The binding site on this DUF7673 domain-containing protein poses a problem of mixed chemistry. Its largely helical surface places leucines and other nonpolar side chains close to glutamines, acids and bases. An antibody must cover the greasy parts without stranding polar groups away from both water and a partner.

Target sequence: MTKNEESLGKLFGAQLVKSLIDIQATKVLRRLVPAALCHTETGGVVGRLLLGLEDGEAHPFNLNDLRRLDPILQDECLLVIALDGTAMLKVRQRIERDDNGRVVWALLNSMWAPKQPNA

Starting antibody Fv: VH: EVQLVQSGAEVKKPGASVKVSCKASGYTFTDYFMHWVRQAPGQGLEWIGYISPKYGDTTYRRKFQGRVTMTADTSTSTVYMELSSLRSEDTAVYYCARPGSEDDYASLAYWGQGTLVTVSS VL: DVQVTQSPSSLSASVGDRVTITCRSSQSDRLLQLLSSISWYLHKPGKAPQLLIYENTKRASGVPDRFSGSGSGTDFTLTISSLQPEDFATYYCQQSLLLSVTFGQGTKVEIK

Co-folded model of the target and the binder:
Amino acid sequence: MTKNEESLGKLFGAQLVKSLIDIQATKVLRRLVPAALCHTETGGVVGRLLLGLEDGEAHPFNLNDLRRLDPILQDECLLVIALDGTAMLKVRQRIERDDNGRVVWALLNSMWAPKQPNA
Amino acid sequence: EVQLVQSGAEVKKPGASVKVSCKASGYTFTDYFMHWVRQAPGQGLEWIGYISPKYGDTTYRRKFQGRVTMTADTSTSTVYMELSSLRSEDTAVYYCARPGSEDDYASLAYWGQGTLVTVSS
Amino acid sequence: DVQVTQSPSSLSASVGDRVTITCRSSQSDRLLQLLSSISWYLHKPGKAPQLLIYENTKRASGVPDRFSGSGSGTDFTLTISSLQPEDFATYYCQQSLLLSVTFGQGTKVEIK
Repeated sequence: MTKNEESLGKLFGAQLVKSLIDIQATKVLRRLVPAALCHTETGGVVGRLLLGLEDGEAHPFNLNDLRRLDPILQDECLLVIALDGTAMLKVRQRIERDDNGRVVWALLNSMWAPKQPNA
Repeated sequence: EVQLVQSGAEVKKPGASVKVSCKASGYTFTDYFMHWVRQAPGQGLEWIGYISPKYGDTTYRRKFQGRVTMTADTSTSTVYMELSSLRSEDTAVYYCARPGSEDDYASLAYWGQGTLVTVSS
Repeated sequence: DVQVTQSPSSLSASVGDRVTITCRSSQSDRLLQLLSSISWYLHKPGKAPQLLIYENTKRASGVPDRFSGSGSGTDFTLTISSLQPEDFATYYCQQSLLLSVTFGQGTKVEIK
């Protein structure tokens, strides 16, 4: 009897946890996008990570590149990887929901998507 | 304009329950969490918990677990907080409060006017 | 549960003074710290609390620029660059981290 009540409580709590994960994923992306839009080595690492989270086949990401980030930015990247795995929305959808998000996503691709092979 | 209008002051005896209402207007009720915070005389602000009106999910500070129940009525855009087994130390002004944005679940930008609950014999 | 501790508990200051209030979080995990958010509130007797700072450093709408928030990790600061007569109040920090929300014990700012 009490175990069934606890299970229902966990189920209701699971919806709240999903909502909080969604909120945090958005907040982390809002911190990462400005870094990714810089024409720097650091911007390239973050940008390629965000593209890879959306489509890893089209945008392979070298995990060793995380070692090139300062500790705070490295932690932010680890957070978005962790949050993306359980988030309802993918990275592109989340960025595109934000102000000017379609332009932001287009810029990320223009700046950091790999060139076509032998093109 | 965001408004949170609370029910009026209550006087209760120890052992009773109180149910305070908070009617929201000026925004999409289901898009924001609603928090309850109290302040006892001479004390600081004390967080009680929050509810997601969209799903009905609640989280309560451990101290209140088992004595507090928060509910939401989306048809009237109203949140309720019921506190049972009242004690004299539950005498406080009770506030409902809403975050400033959908993306910030706990930075409380909008507050109700407060409801004084007095617990005395 | 995460605790937040404010200091000082009270202070006396004159109009025009620079006032600094600190808030320390008990959360030492660096990844969990990035999931947390610090807010600052002003509270006067008989009125509802007023949000001053959210997300550690951002001023809420309509808040004068003499109020600023700073800090990261476990140590956070509210600064009032030039205290005004209307700034007499009790100030609270608040930390949110996932399902946990905690207010500090408050700092009462009194005029000399």

Residues are numbered sequentially along each chain, not by an antibody scheme. Every structure and outcome below was computed, and no affinity was measured. Each round was compared with the baseline, the best design up to that point.

## Round 1: heavy-chain E102L

Heavy-chain Glu102, in CDR-H3, only grazed target Ile23. Replacing it with leucine left the modelled interaction essentially unchanged, and the baseline stood. Leucine was just as marginal to Ile23, which suggests that this position was too peripheral for the exchange of charge for hydrocarbon to matter.

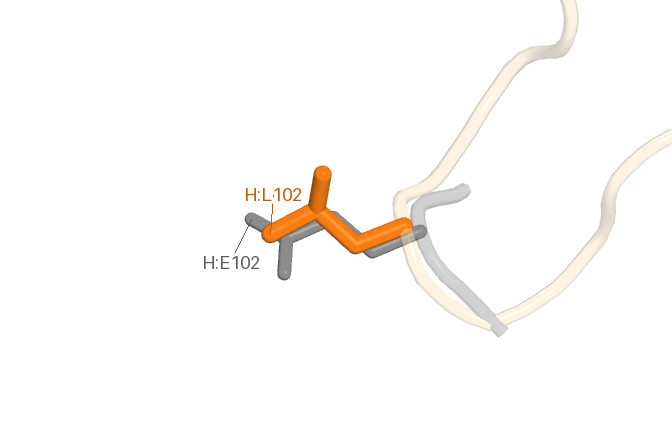
Heavy-chain E102L, with the old side chain gray and the new one orange; target residues, blue in close-ups, are too distant to appear here. Dashes in these pictures mark polar contacts in a single prediction; the text follows the consensus of the predictions, so the two can differ.

## Round 2: light-chain L34Q

Light-chain Leu34, in CDR-L1, lay against target Asp75, Glu76 and Leu79. With glutamine in its place, the modelled interaction got weaker, so leucine stayed. The variant could not be placed reliably, but a polar amide was plausibly a poorer neighbour for target Leu79.

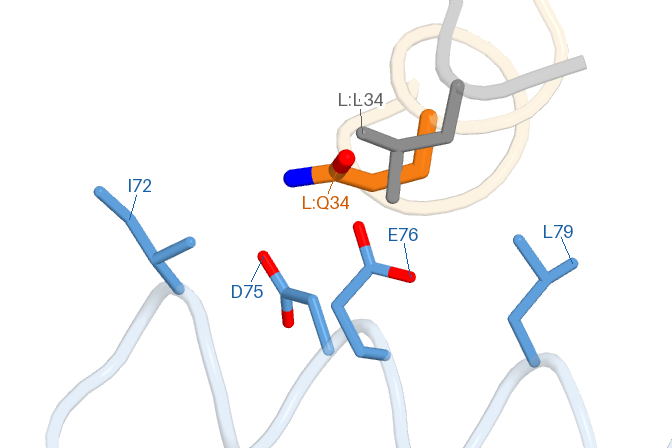
Light-chain L34Q with target Ile72, Asp75, Glu76 and Leu79.

## Round 3: light-chain L31F

In the same loop, light-chain Leu31 touched target Asp75. The phenylalanine variant was superior by the score and became the baseline. Its ring kept that contact and also reached target Leu78, while heavy-chain Asp57 gained a contact with target Gly13. The larger side chain probably helped by covering nonpolar surface beyond leucine's reach.

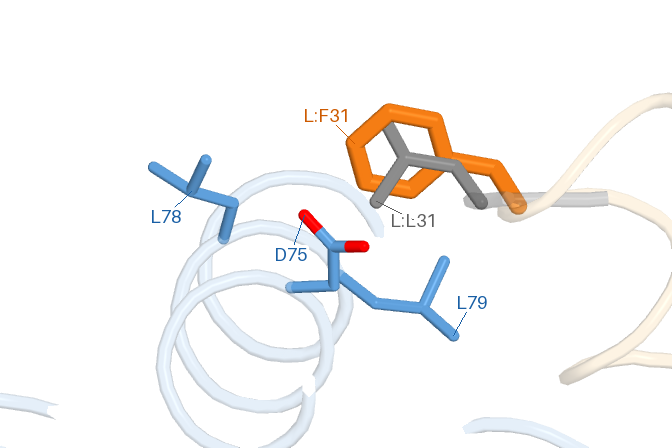
Light-chain L31F with target Asp75, Leu78 and Leu79.

## Round 4: light-chain L34I

Light-chain Leu34 still met target Asp75, Glu76 and Leu79, and its backbone now hydrogen-bonded to target Arg31. Substituting isoleucine weakened the modelled interaction, and leucine was retained.

Isoleucine kept Asp75 and Leu79 but lost Glu76 and the hydrogen bond. Heavy-chain Asp57 also lost target Gly13. Since isoleucine branches closer to the backbone, this result and the glutamine result together suggest that shape mattered here as well as hydrophobicity.

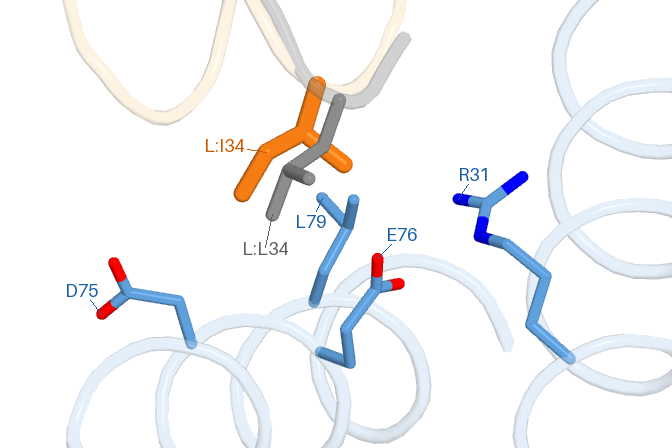
Light-chain L34I with target Arg31, Asp75, Glu76 and Leu79.

## Round 5: light-chain R30H

Light-chain Arg30, in CDR-L1, rested against target Asp75 and formed a salt bridge with it. Histidine made the modelled interaction far weaker and was not kept. No dependable structure emerged, but histidine is shorter and mostly uncharged at neutral pH, so loss of the salt bridge is a likely cause.

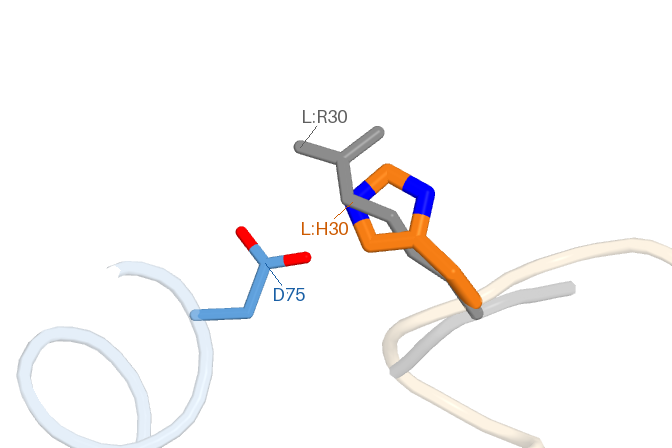
Light-chain R30H with target Asp75.

## Round 6: heavy-chain Y105M + light-chain E55Y

Methionine replaced heavy-chain Tyr105, a CDR-H3 residue covering target Leu20 and Ile23, and tyrosine replaced light-chain Glu55, a CDR-L2 residue touching target Lys27. The pair was far inferior by the score, leaving the baseline in place.

The new contacts were too uncertain to read. Removing a broad ring from nonpolar surface could have hurt, as could removing an acid beside a lysine, but neither substitution was tested alone.

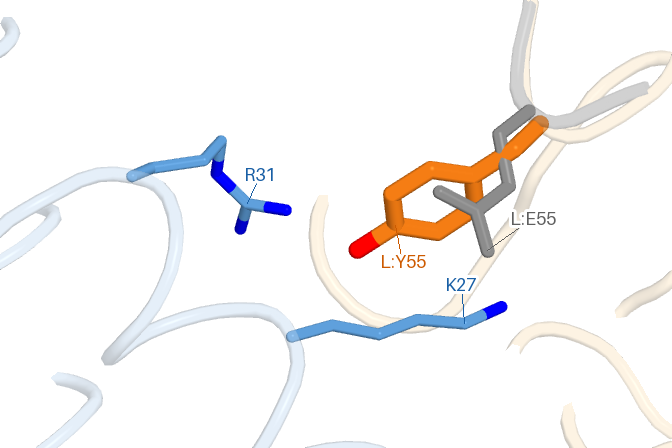
Light-chain E55Y with target Lys27 and Arg31, the variant overlaid on the earlier design's pose.

## Round 7: light-chain L35N

Light-chain Leu35, in CDR-L1, contacted target Gln24 and Leu79, and its backbone hydrogen-bonded to Gln24. The modelled interaction got much weaker with asparagine, which was discarded. Its placement was unresolved, although a short polar side chain would presumably cover target Leu79 poorly.

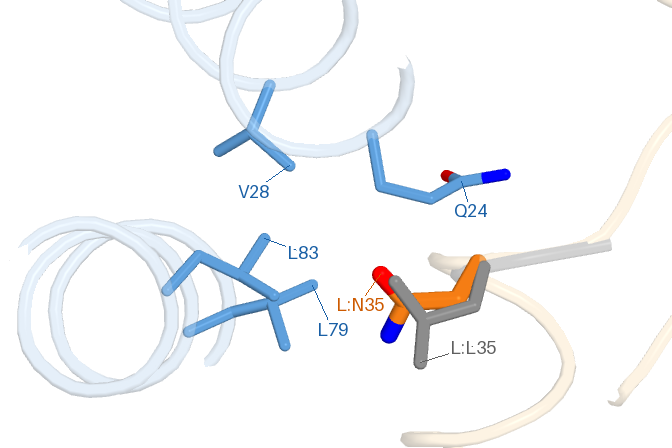
Light-chain L35N with target Gln24, Val28, Leu79 and Leu83, the variant overlaid on the earlier design's pose.

## Round 8: light-chain L99F

Light-chain Leu99, in CDR-L3, sat against target Leu16 and Leu20. Phenylalanine was about level by the score, so the baseline kept leucine. The ring held Leu20 and traded Leu16 for target Phe12 and Val17, apparently exchanging one set of nonpolar contacts for another of similar value.

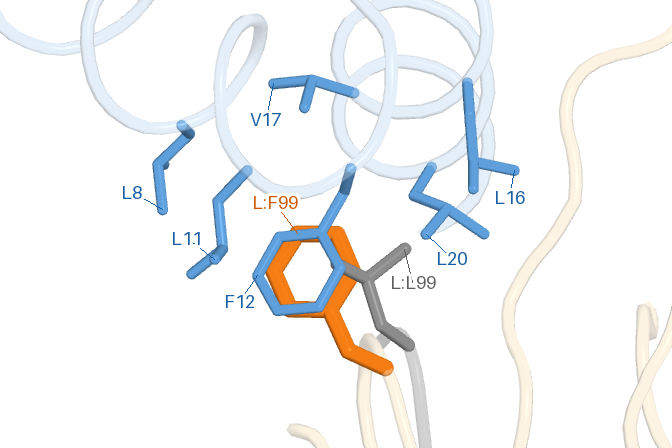
Light-chain L99F with target Leu8, Leu11, Phe12, Leu16, Val17 and Leu20.

## Round 9: heavy-chain D57E + T58Q

In CDR-H2, heavy-chain Asp57 touched target Gly13 and Leu16 and hydrogen-bonded to the Leu16 backbone, while heavy-chain Thr58 merely brushed Leu16. When they became glutamate and glutamine, respectively, the modelled interaction got stronger. Both substitutions entered the baseline.

Glu57 lay against target Gln15 and hydrogen-bonded to the backbones of both Gln15 and Leu16, whereas Gln58 remained marginal. An extra methylene may have positioned the carboxylate better for backbone amide groups, though this round did not separate the two substitutions.

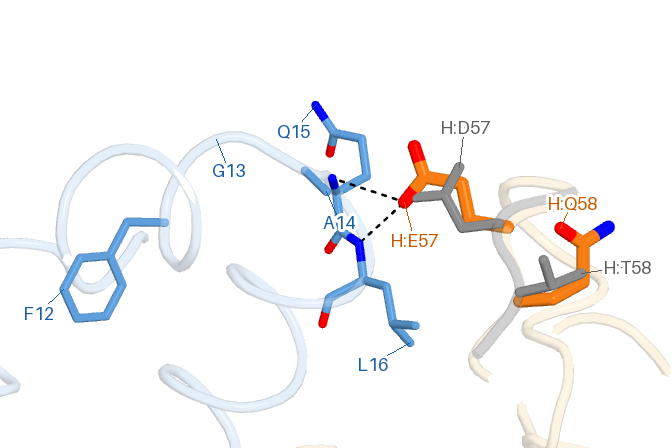
Heavy-chain D57E + T58Q with target Phe12, Gly13, Ala14, Gln15 and Leu16.

## Round 10: light-chain L35M

Methionine next replaced light-chain Leu35, the neighbour of target Gln24 and Leu79. The modelled interaction held steady, and leucine remained. Methionine reproduced both contacts and the backbone hydrogen bond to Gln24. Set beside asparagine, it suggests that this position needed sufficient nonpolar bulk but allowed some freedom of shape.

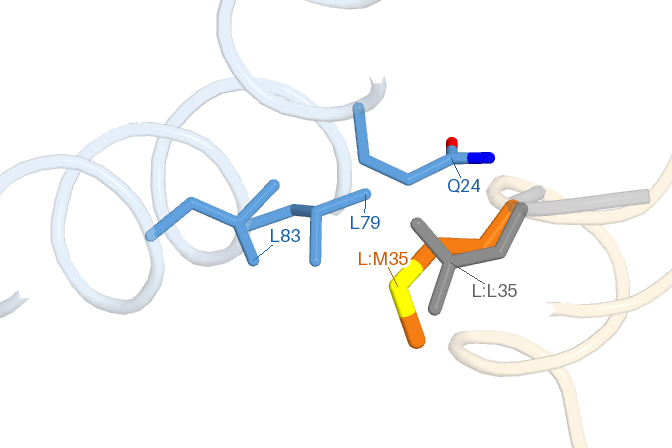
Light-chain L35M with target Gln24, Leu79 and Leu83.

## Round 11: heavy-chain F33V

Heavy-chain Phe33, in CDR-H1, covered target Leu16 and Leu20. Shrinking it to valine made little difference by the score, and the baseline was unchanged. Valine scarcely reached Leu16, and heavy-chain Thr59 lost its own contact with that residue. The contacts do not explain why these losses cost so little.

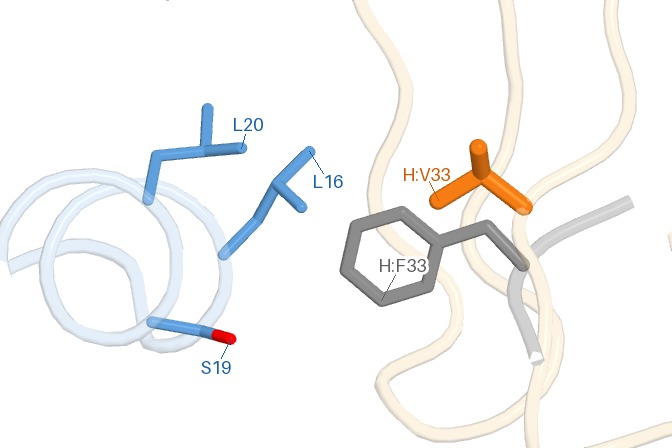
Heavy-chain F33V with target Leu16, Ser19 and Leu20.

## Round 12: heavy-chain Y55N

Heavy-chain Tyr55, in CDR-H2, leaned on target Gln15. Asparagine proved far inferior by the score and was dropped. It left Gln15 and only skimmed target Ser19. Elsewhere, heavy-chain Tyr105 lost target Ile23, and heavy-chain Asp103 was no longer near the like-charged target Asp98. The ring probably gave Gln15 a broad supporting face that a small amide could not supply.

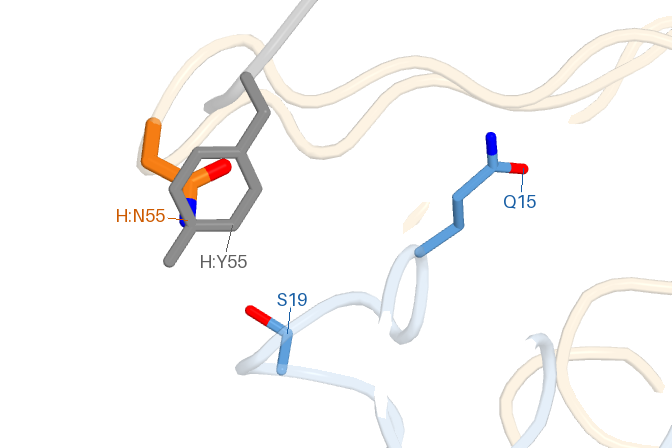
Heavy-chain Y55N with target Gln15 and Ser19.

## Round 13: heavy-chain E57H

Heavy-chain Glu57 touched target Gln15 and hydrogen-bonded to the backbones of Gln15 and Leu16. Changing it to histidine greatly weakened the modelled interaction, so glutamate stayed.

Histidine contacted target Gly13 and Leu16 but made neither hydrogen bond. Heavy-chain Tyr55 gained target Leu16, but heavy-chain Tyr50 and Thr59 lost it, and heavy-chain Asp103 stopped packing against target Arg30. The carboxylate's bonds may therefore have helped to seat the surrounding interface.

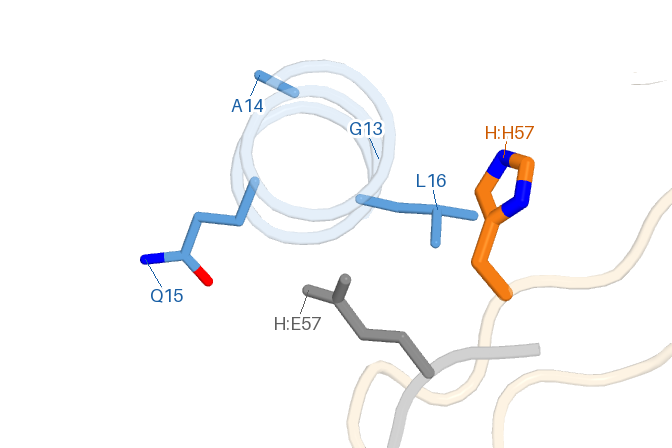
Heavy-chain E57H with target Gly13, Ala14, Gln15 and Leu16.

## Round 14: heavy-chain S52L

Heavy-chain Ser52, in CDR-H2, made only glancing contact with target Leu16. Leucine strengthened the modelled interaction and was carried forward.

Leu52 itself only brushed target Leu16 and Ser19. However, heavy-chain Phe33 gained target Ile23 and light-chain Leu98 gained target Leu20, while heavy-chain Thr59 lost target Leu16. The benefit may have been indirect, with added nonpolar bulk adjusting how nearby loops settled.

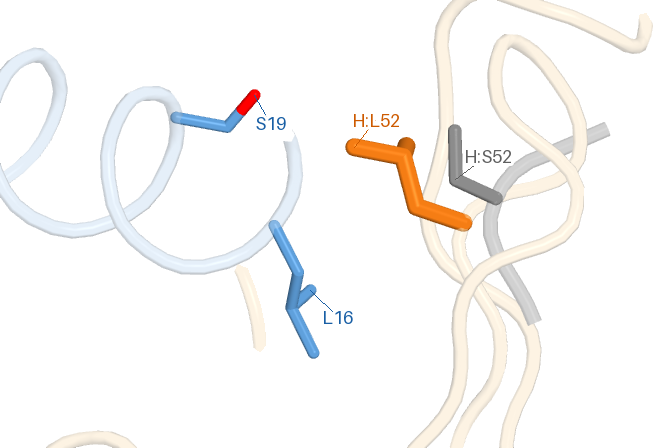
Heavy-chain S52L with target Leu16 and Ser19.

## Round 15: heavy-chain E57V

In this baseline, heavy-chain Glu57 touched target Gly13 and Gln15 and retained its hydrogen bonds to the target backbone. Valine was inferior by the score and was not adopted. It met target Phe12 and Leu16, but its side chain cannot hydrogen-bond. As with histidine, new packing apparently failed to repay the lost polar bonds.

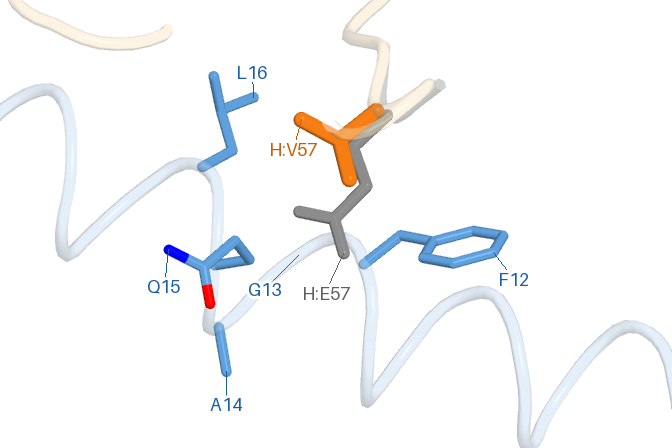
Heavy-chain E57V with target Phe12, Gly13, Ala14, Gln15 and Leu16.

## Round 16: heavy-chain L52N

Heavy-chain Leu52, at the fringe of target Leu16 and Ser19, was changed to asparagine. The modelled interaction got weaker, and the baseline kept leucine.

Asparagine made the same faint contacts. Heavy-chain Glu57 gained packing with target Leu16, but heavy-chain Phe33 lost target Ile23. That contact was present with leucine and absent with both serine and asparagine, consistent with an indirect role for a nonpolar side chain here.

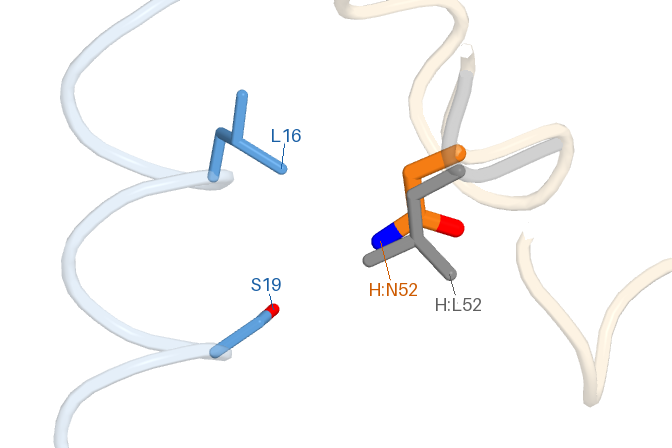
Heavy-chain L52N with target Leu16 and Ser19.

## The resulting design

The best design came from round 14 and combined light-chain L31F with heavy-chain S52L + D57E + T58Q. It was far superior to the start by the score, and its interface was predicted with moderate confidence.

Final sequence: VH: EVQLVQSGAEVKKPGASVKVSCKASGYTFTDYFMHWVRQAPGQGLEWIGYILPKYGEQTYRRKFQGRVTMTADTSTSTVYMELSSLRSEDTAVYYCARPGSEDDYASLAYWGQGTLVTVSS VL: DVQVTQSPSSLSASVGDRVTITCRSSQSDRFLQLLSSISWYLHKPGKAPQLLIYENTKRASGVPDRFSGSGSGTDFTLTISSLQPEDFATYYCQQSLLLSVTFGQGTKVEIK

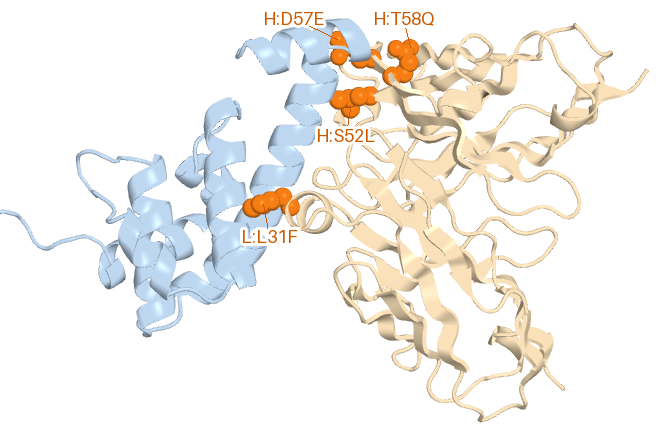
The whole final complex, with the target pale blue, the binder pale orange and side chains that differ from the start as orange spheres.

## What this target wants from a binder

Around target Asp75, Leu78 and Leu79, the predictions favor a positive charge beside fitted nonpolar groups. On the light chain, that means arginine at 30 for the salt bridge, phenylalanine at 31, leucine at 34, and leucine or methionine at 35.

Around target Gln15 and Leu16, they favor a heavy chain with glutamate at 57 to accept backbone hydrogen bonds, tyrosine at 55 and leucine at 52. Heavy-chain Tyr105 and light-chain Glu55 are best retained, although they were tested only together. Heavy-chain Asp103 formed modelled salt bridges with target Arg30 and Arg97, as did heavy-chain Asp104 with target Lys27, but neither was varied.

The predictions tolerate valine at heavy-chain 33, leucine at heavy-chain 102 and phenylalanine at light-chain 99. They disfavor replacing the key leucines or heavy-chain Tyr55 with polar amides, putting isoleucine at light-chain 34, and giving up the charged side chains at light-chain 30 or heavy-chain 57.